The starting design was a nanobody of 119 residues, modelled against a head-tail adaptor protein from Streptomyces.

Starting design: EVQLVESGGGLVQPGGSLTLSCAASGFTVSDNVMAWYRQAPGKKRELVAGIGTDGSLYYMDSVKGRFTISRDNAKNSVYLQMNSLRAEDTAVYYCATIRFYDGRPVLVWGQGTLVTVSS

Target: MSRAGHLLNRRVEVWRKTTVDDGGGGQQATWVHQSTPRARKSQPTARERTAADQAGAKLDETWYFDPGTDVQRGDELRPAGRVLKVIAAFEPSEDDVYLRADCELVQPLNGTTP

Predicted complex (target, then binder):
């Protein structure tokens, strides 16, 4: 087992809501699997949670990806046993070489886990 | 134990080229996100280029088309090919990797190599 301090240690499915023609002259939105990139699950810091709460957002998990991974606000990450909505995506910048996705946990309406 | 050793810096004229090398030990470069950072006098350190575990690439806007990051997995090394160098590229260049402790990313980098671009 590799040391946990240096790896993107999971793969997670990225899904995107995509508009397609429905064959009847209208448009329909459907979720389309985009990719299954390597990733690292993390917990938001207390400061990050507070900042999100003050902005009216619910930040449950933070996920890190290789730079250049195609993850956007509005995408779903679908790790085993749960669905996450990407509420913000931060591309590499002068301070960070990874892509970071801040996520909100999506709950089933009747409490059933998929 | 993680160690990164940069080399290949030097004095070069504007428009010139230079290749920086980074030899890594204590971890495998192909399993890790690798990056080059630079710091000019009086400025904060900035991300120049990155290469992901899947080969995905990042470049800061001012170096796109001039710099190329690459890795050689057999030599456990990372390179930065710098072409069309400009005076503003003068800086100490650092090789870096991301390590995760308690799920949080932490940068680890070497001692750096100086690149000076001047007439």
């Amino acid at each position: 087992m590799s040391r946990a301090g240096h790896l993107l240690n999971r793969r997670v499915e990225v899904w995107r809501k995509t508009t397609v023609d429905d064959g009847g002259g209208g448009q329909q939105a459907t979720w389309v699997h985009q990719s299954t990139p390597r990733a690292r699950k993390s917990q938001p810091t207390a400061r990050e949670r507070t900042a999100a709460d003050q902005a009216g957002a619910k930040l449950d998990e933070t996920w890190y990806f290789d730079p250049g991974t195609d993850v956007q606000r509005g995408d779903e990450l679908r790790p085993a046993g749960r669905v996450l909505k990407v509420i913000a995506a931060f591309e590499p910048s002068e301070d960070d070489v990874y892509l970071r996705a801040d996520c909100e946990l999506v709950q089933p309406l009747n409490g059933t886990t998929p | 134990e993680v160690q990164l050793v940069e080399s290949g810096g030097g004095l070069v004229q504007p428009g010139g080229s230079l290749t920086l090398s980074c030899a890594a030990s204590g971890f495998t470069v192909s399993d890790n996100v690798m990056a080059w950072y630079r710091q000019a006098p009086g400025k904060k350190r900035e991300l120049v280029a990155g290469i992901g575990t899947d080969g995905s690439l990042y470049y800061m806007d001012s170096v796109k088309g001039r710099f190329t990051i690459s890795r050689d997995n057999a030599k456990n090394s990372v390179y930065l090919q710098m072409n069309s160098l400009r005076a503003e590229d003068t800086a100490v260049y650092y090789c870096a990797t991301i390590r995760f402790y308690d799920g949080r990313p932490v940068l680890v980098w070497g001692q750096g190599t100086l690149v000076t671009v001047s007439s």

All structures and outcomes described here are a model's predictions and have not been verified by measurement. Residues are numbered sequentially along each chain, not by an antibody scheme.

The binder met the target with its framework as well as its CDR loops. Binder residues V33, A35, L47 and I98 gathered around target V97, while CDR2 lay against target D66 and P67. In CDR3, F100 and P105 rested on target Y64, and R104 formed a salt bridge with target E48. Each variant was made from the running best, initially this design, and compared with it.

## Variant 1: R99Q

Per the model, R99Q probably impaired recognition of the target severely, and it was not kept. In CDR3, R99 had only grazed target G5. Glutamine is shorter and uncharged, and with it the binder could not be placed reliably. So faint an original contact did not explain so large a loss.

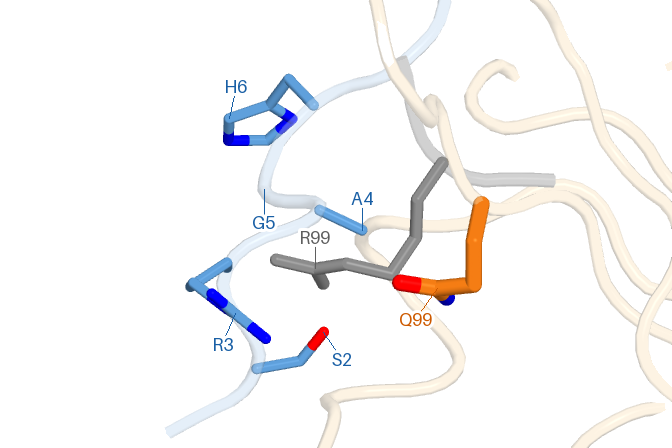
R99Q beside target residues S2 to H6, with the old side chain in gray, the new one in orange and the target's residues in blue. Each close-up shows one of several predicted models, with close polar atoms joined by dashes; the discussion ignores those that don't recur across predictions.

## Variant 2: Y58H

With Y58H, the modelled binder appeared to bind much less tightly, so tyrosine stayed. Y58, in CDR2, had rested against target P92, whereas the variant had no dependable pose. Aromatic rings pair well with proline, and the smaller, more polar histidine may have been a poor substitute.

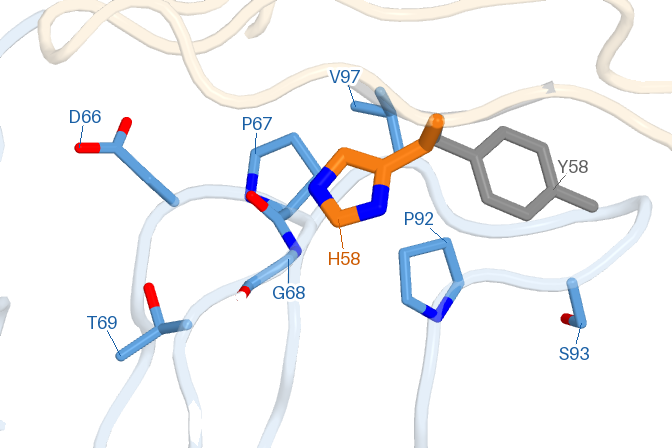
Y58H, laid onto the earlier design's pose, near target P67, P92 and S93.

## Variant 3: G52L

Under G52L, the interface was predicted to become far weaker, and the mutation was discarded. G52, in CDR2, had lightly touched target D66 and P67. With leucine the binder's position became uncertain, suggesting that a branched side chain did not fit where glycine had only a hydrogen.

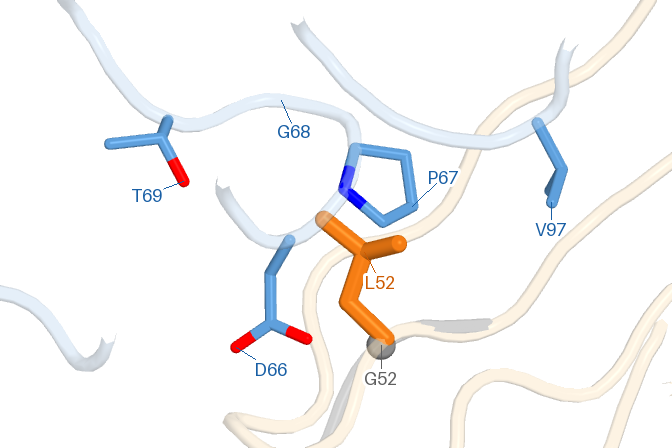
G52L, superposed on the earlier design's pose, near target D66, P67 and V97.

## Variant 4: G52E

Against the running best, G52E was predicted to give a far poorer binder, and glycine was retained. The close approach to target D66 and P67 gave way to an unresolved pose. Repulsion between glutamate and target D66 may have contributed, but the similar result with neutral leucine pointed toward limited space.

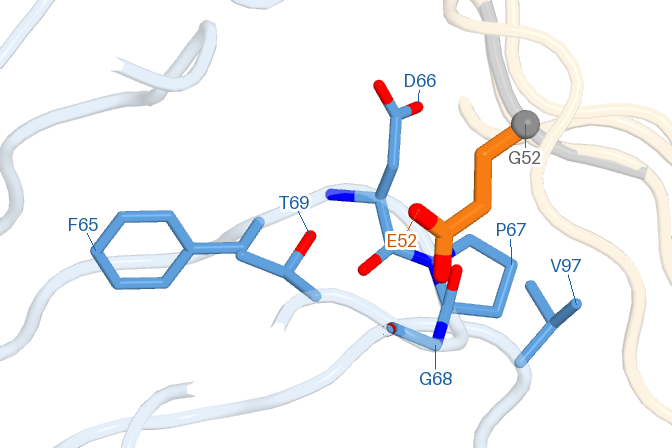
G52E, laid onto the earlier design's pose, beside target residues F65 to T69.

## Variant 5: T53Q

According to the model, T53Q probably impaired recognition, leaving the starting design as the running best. T53, in CDR2, had nestled against target D66 and hydrogen-bonded to it through both backbone and side chain. The variant could not be positioned with confidence. Glutamine can also donate hydrogen bonds, but its greater length may not have suited so near a partner.

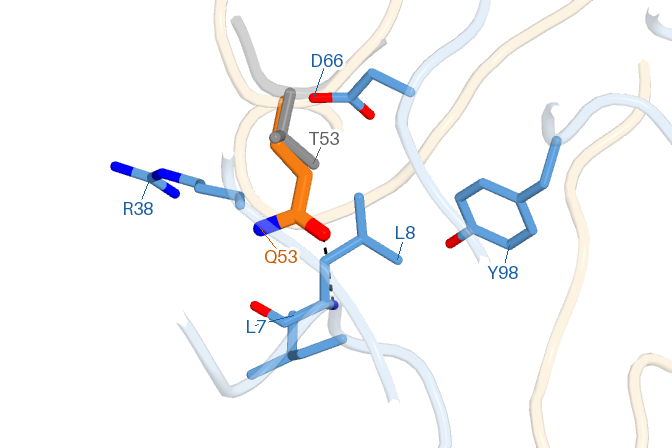
T53Q with target L8, R38 and D66.

## Variant 6: I98L

With I98L, the binder appeared in the model to bind more tightly, and this variant became the running best. At this CDR3 position, leucine lay against target V97 and Y98, just as isoleucine had, so the contacts alone did not explain the gain. Leucine branches one carbon farther from the backbone, which may have let the same hydrophobic volume fit more comfortably.

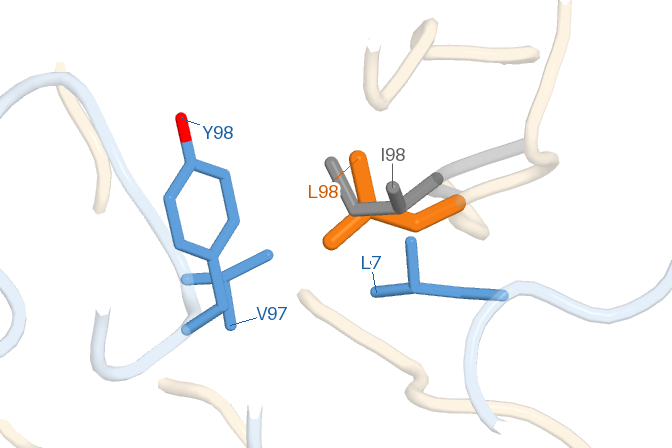
I98L with target L7, V97 and Y98.

## Variant 7: R104Y

Under R104Y, the computed interface became much weaker, and the mutation was dropped. R104, in CDR3, had formed a salt bridge with target E48. With tyrosine no reliable arrangement emerged, plausibly because a neutral, rigid ring could not replace a flexible, positive side chain opposite a carboxylate.

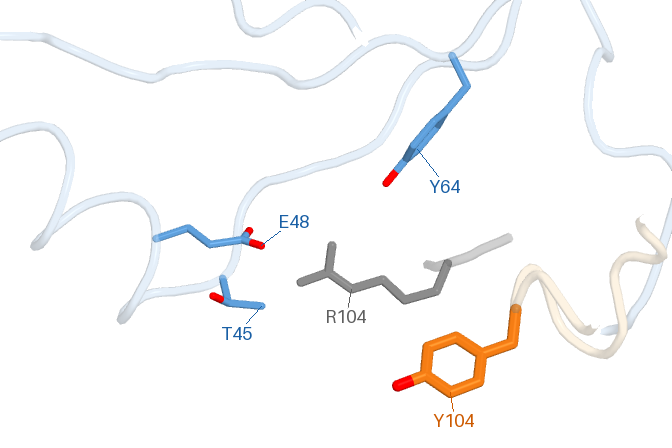
R104Y, superposed on the earlier design's pose, with target T45, E48 and Y64.

## Variant 8: R99Q

Against the running best, which now carried I98L, R99Q was predicted to give a poorer binder and was not adopted. Arginine had brushed target G5 and H6; glutamine brushed these and target A4. Elsewhere, binder T53 gained contact with target R38, but binder L47 and S56 lost their hydrogen bonds to the backbones of target E94 and P67, respectively. The cost may therefore have come from a shift in how the whole binder sat.

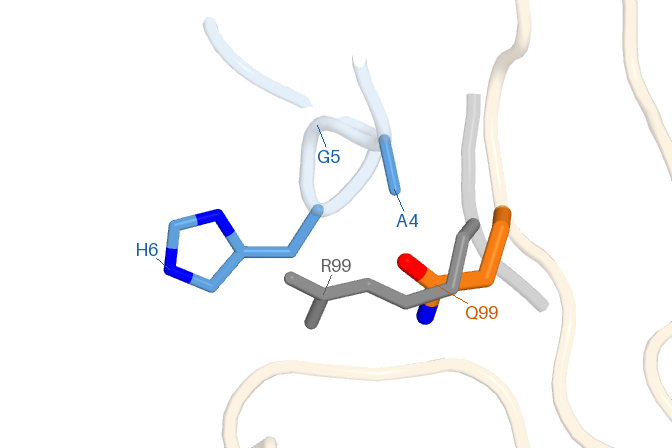
R99Q with target A4, G5 and H6.

## Variant 9: T53A

Per the model, T53A probably impaired recognition, so threonine remained. Alanine preserved the hydrogen bond from the CDR2 backbone to target D66, but lost the side-chain bond and the packing. A new hydrogen bond from binder R99 to the backbone of target G5 evidently did not compensate. Together with T53Q, this suggested that the site favored a short side chain bearing a hydroxyl.

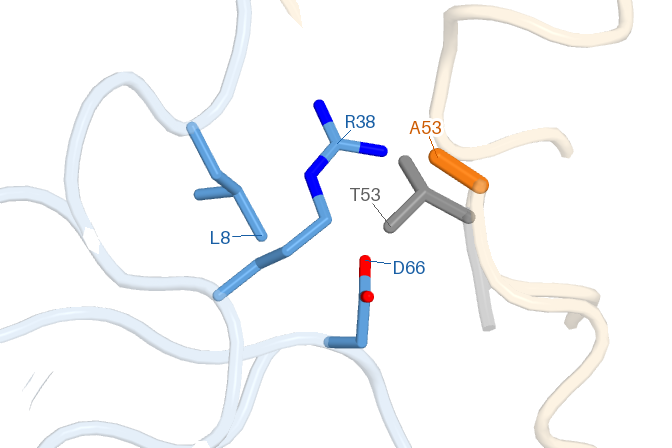
T53A with target L8, R38 and D66.

## Variant 10: A35L

With A35L, the binder was predicted to hold the target far less tightly, and the mutation was set aside. The methyl group of A35, in CDR1, had sat against target V97, while the leucine variant found no convincing placement. Leucine suits valine chemically, but it probably overfilled a space already bordered by other binder side chains.

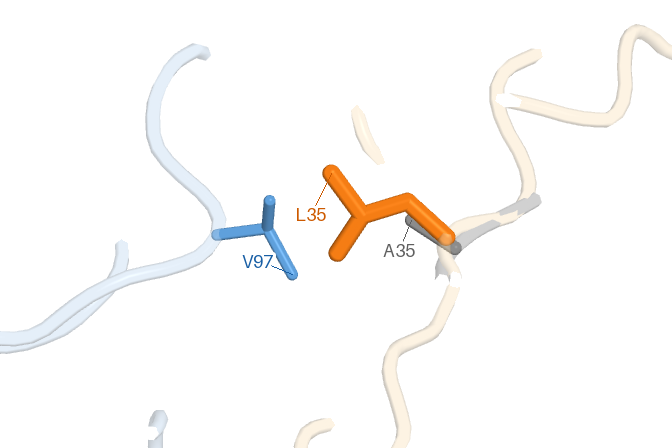
A35L, laid onto the earlier design's pose, beside target V97.

## Variant 11: F100W

Under F100W, the interface was expected to become far weaker, and phenylalanine was kept. F100, in CDR3, had been lodged among target H6, L7, R40 and Y64. With tryptophan, the model could not settle on a pose. A site with neighbors on several sides may have had no room for the larger ring system.

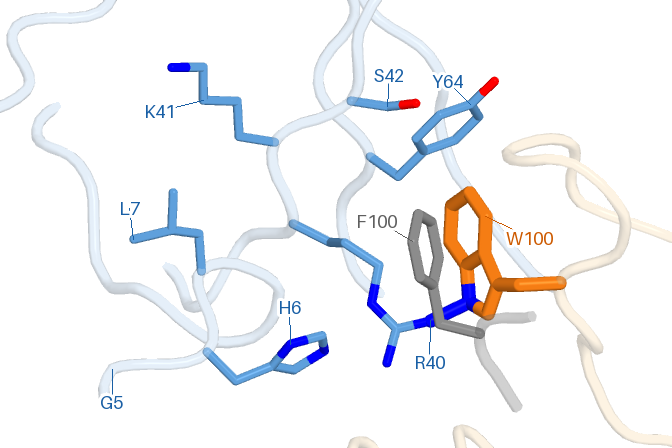
F100W among target H6, L7, R40 and Y64.

## Variant 12: G52S

Against the running best, G52S was predicted to leave a much poorer binder and was rejected. Glycine had skimmed target D66 and P67, and even the small serine left the binder's placement in doubt. This implied either that almost no space was available or that CDR2 needed a backbone conformation readily adopted only by glycine.

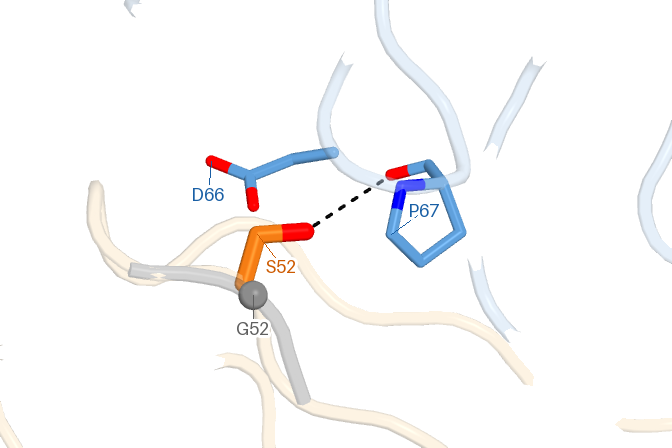
G52S beside target D66 and P67.

## Variant 13: G52Y

In the model, G52Y probably impaired recognition greatly, and it was not carried forward. No trustworthy pose replaced the one in which glycine had approached target D66 and P67. Aliphatic, acidic, small polar and aromatic replacements had now fared alike, so the likely problem was having a side chain here at all.

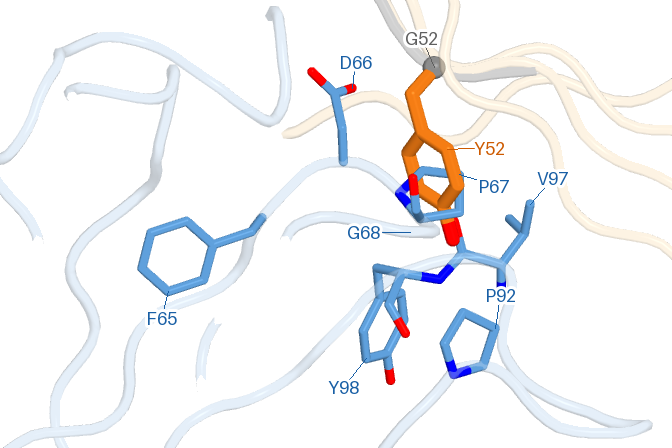
G52Y, superposed on the earlier design's pose, near target D66, P67, P92 and V97.

## Variant 14: P105F

With P105F, the modelled binder appeared to bind far less tightly, so proline stayed. P105, in CDR3, had lain against the rings of target Y64 and Y98, but the variant could not be seated reliably. Phenylalanine added bulk and removed proline's restraint on the backbone, and either change could have disturbed the loop.

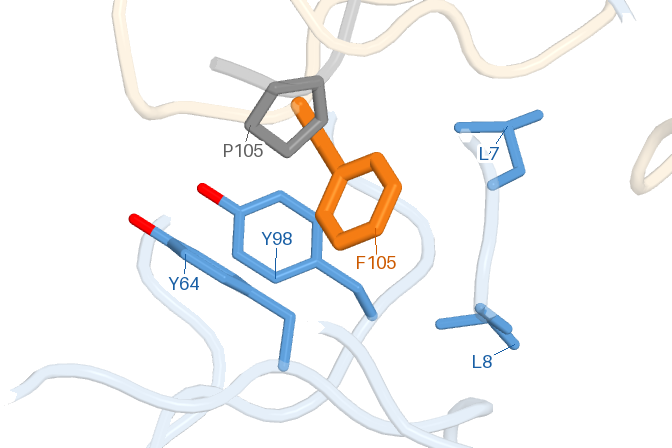
P105F with target L7, L8, Y64 and Y98.

## Variant 15: L98H

Under L98H, the predicted interface became weaker, and leucine was retained. Histidine still lay against target V97 and Y98, and binder V33 gained contact with the latter. Binder S56 moved its hydrogen bond from the backbone of target P67 to that of G68, while binder L47 lost its backbone bond with target E94. A polar ring probably matched this hydrophobic patch less well than leucine did.

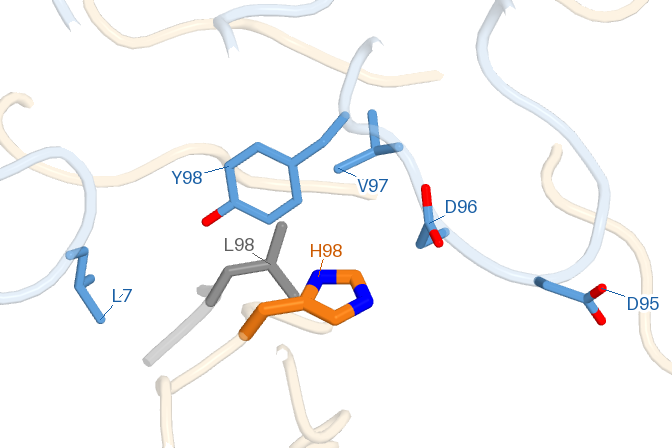
L98H beside target residues D95 to Y98.

## Variant 16: N32Y

Against the running best, N32Y was predicted to give a far better binder, and it was carried forward with I98L. N32, in CDR1, had made no consistent contact, whereas tyrosine packed against target H6 and L7. Binder S56 also switched its hydrogen bond from the backbone of target P67 to that of G68. Because that switch had also accompanied the unfavorable L98H, the likelier source of the gain was the aromatic ring, which covered surface that asparagine had left unused.

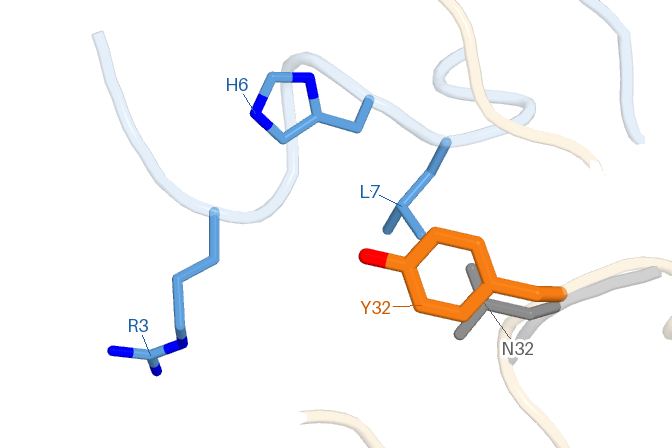
N32Y with target R3, H6 and L7.

## Variant 17: R99Q

Per the model, R99Q probably impaired recognition severely in the design carrying N32Y+I98L, and arginine was kept. R99 had by now come to rest against target H6, while glutamine only grazed target R3. Binder Y32 and Y101 also lost their packing against target H6. An unfavorable approach between binder E46 and target E94 disappeared, apparently without offsetting these losses. Arginine may thus have helped to organize its neighbors around the target's histidine.

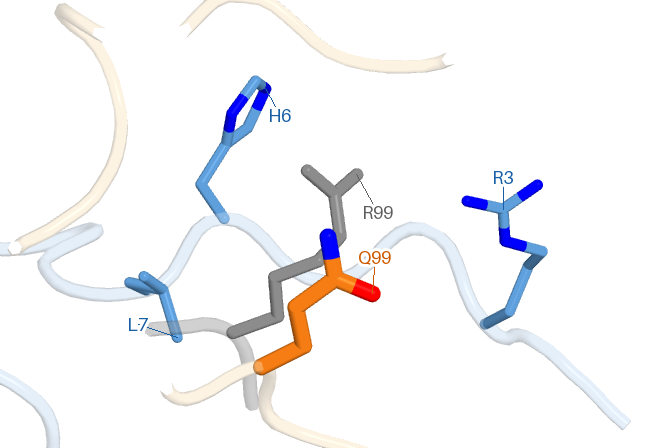
R99Q with target R3, H6 and L7.

## The final design

The best design overall was variant 16, carrying N32Y+I98L. It was predicted to bind far better than the starting design, although confidence in its modelled interface was only moderate.

Final design: EVQLVESGGGLVQPGGSLTLSCAASGFTVSDYVMAWYRQAPGKKRELVAGIGTDGSLYYMDSVKGRFTISRDNAKNSVYLQMNSLRAEDTAVYYCATLRFYDGRPVLVWGQGTLVTVSS

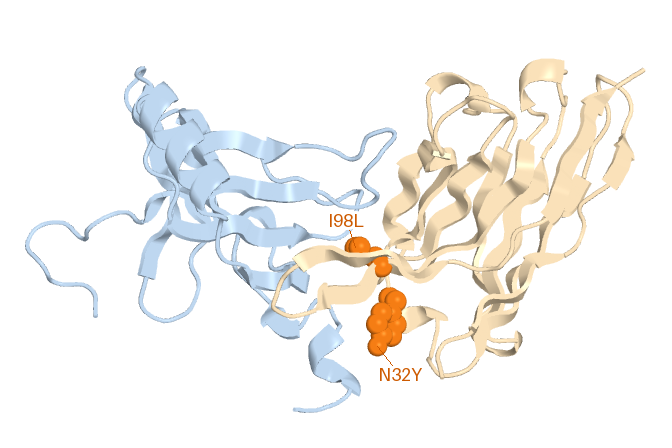
The whole final complex, with the target in pale blue, the binder in pale orange and the side chains changed by N32Y+I98L as orange spheres.

## What the target wants from a binder

The predictions favored aromatic packing against target H6 and L7, supplied by binder Y32 and F100, with R99 and Y101 alongside on the histidine. Around target V97, Y98 and Y64, they favored closely fitted nonpolar residues in the binder: alanine at 35, leucine at 98 and proline at 105. In CDR2, they favored glycine at 52, threonine at 53 to hydrogen-bond with target D66, and tyrosine at 58 against target P92. Framework residues Y37 and L47 bonded to the backbone of target D95 and E94, although neither was varied.

The changes to avoid in the binder, by the same predictions, were a side chain at 52, extra bulk at 35, 100 or 105, histidine at 58 or 98, and loss of the hydroxyl at 53. Arginine was preferred to glutamine at 99 and to tyrosine at 104, even though the salt bridge from R104 was not among the final contacts. Overall, the model favored preserving the size and chemistry of residues that already fitted closely, and adding a larger side chain where uncovered target surface lay within reach.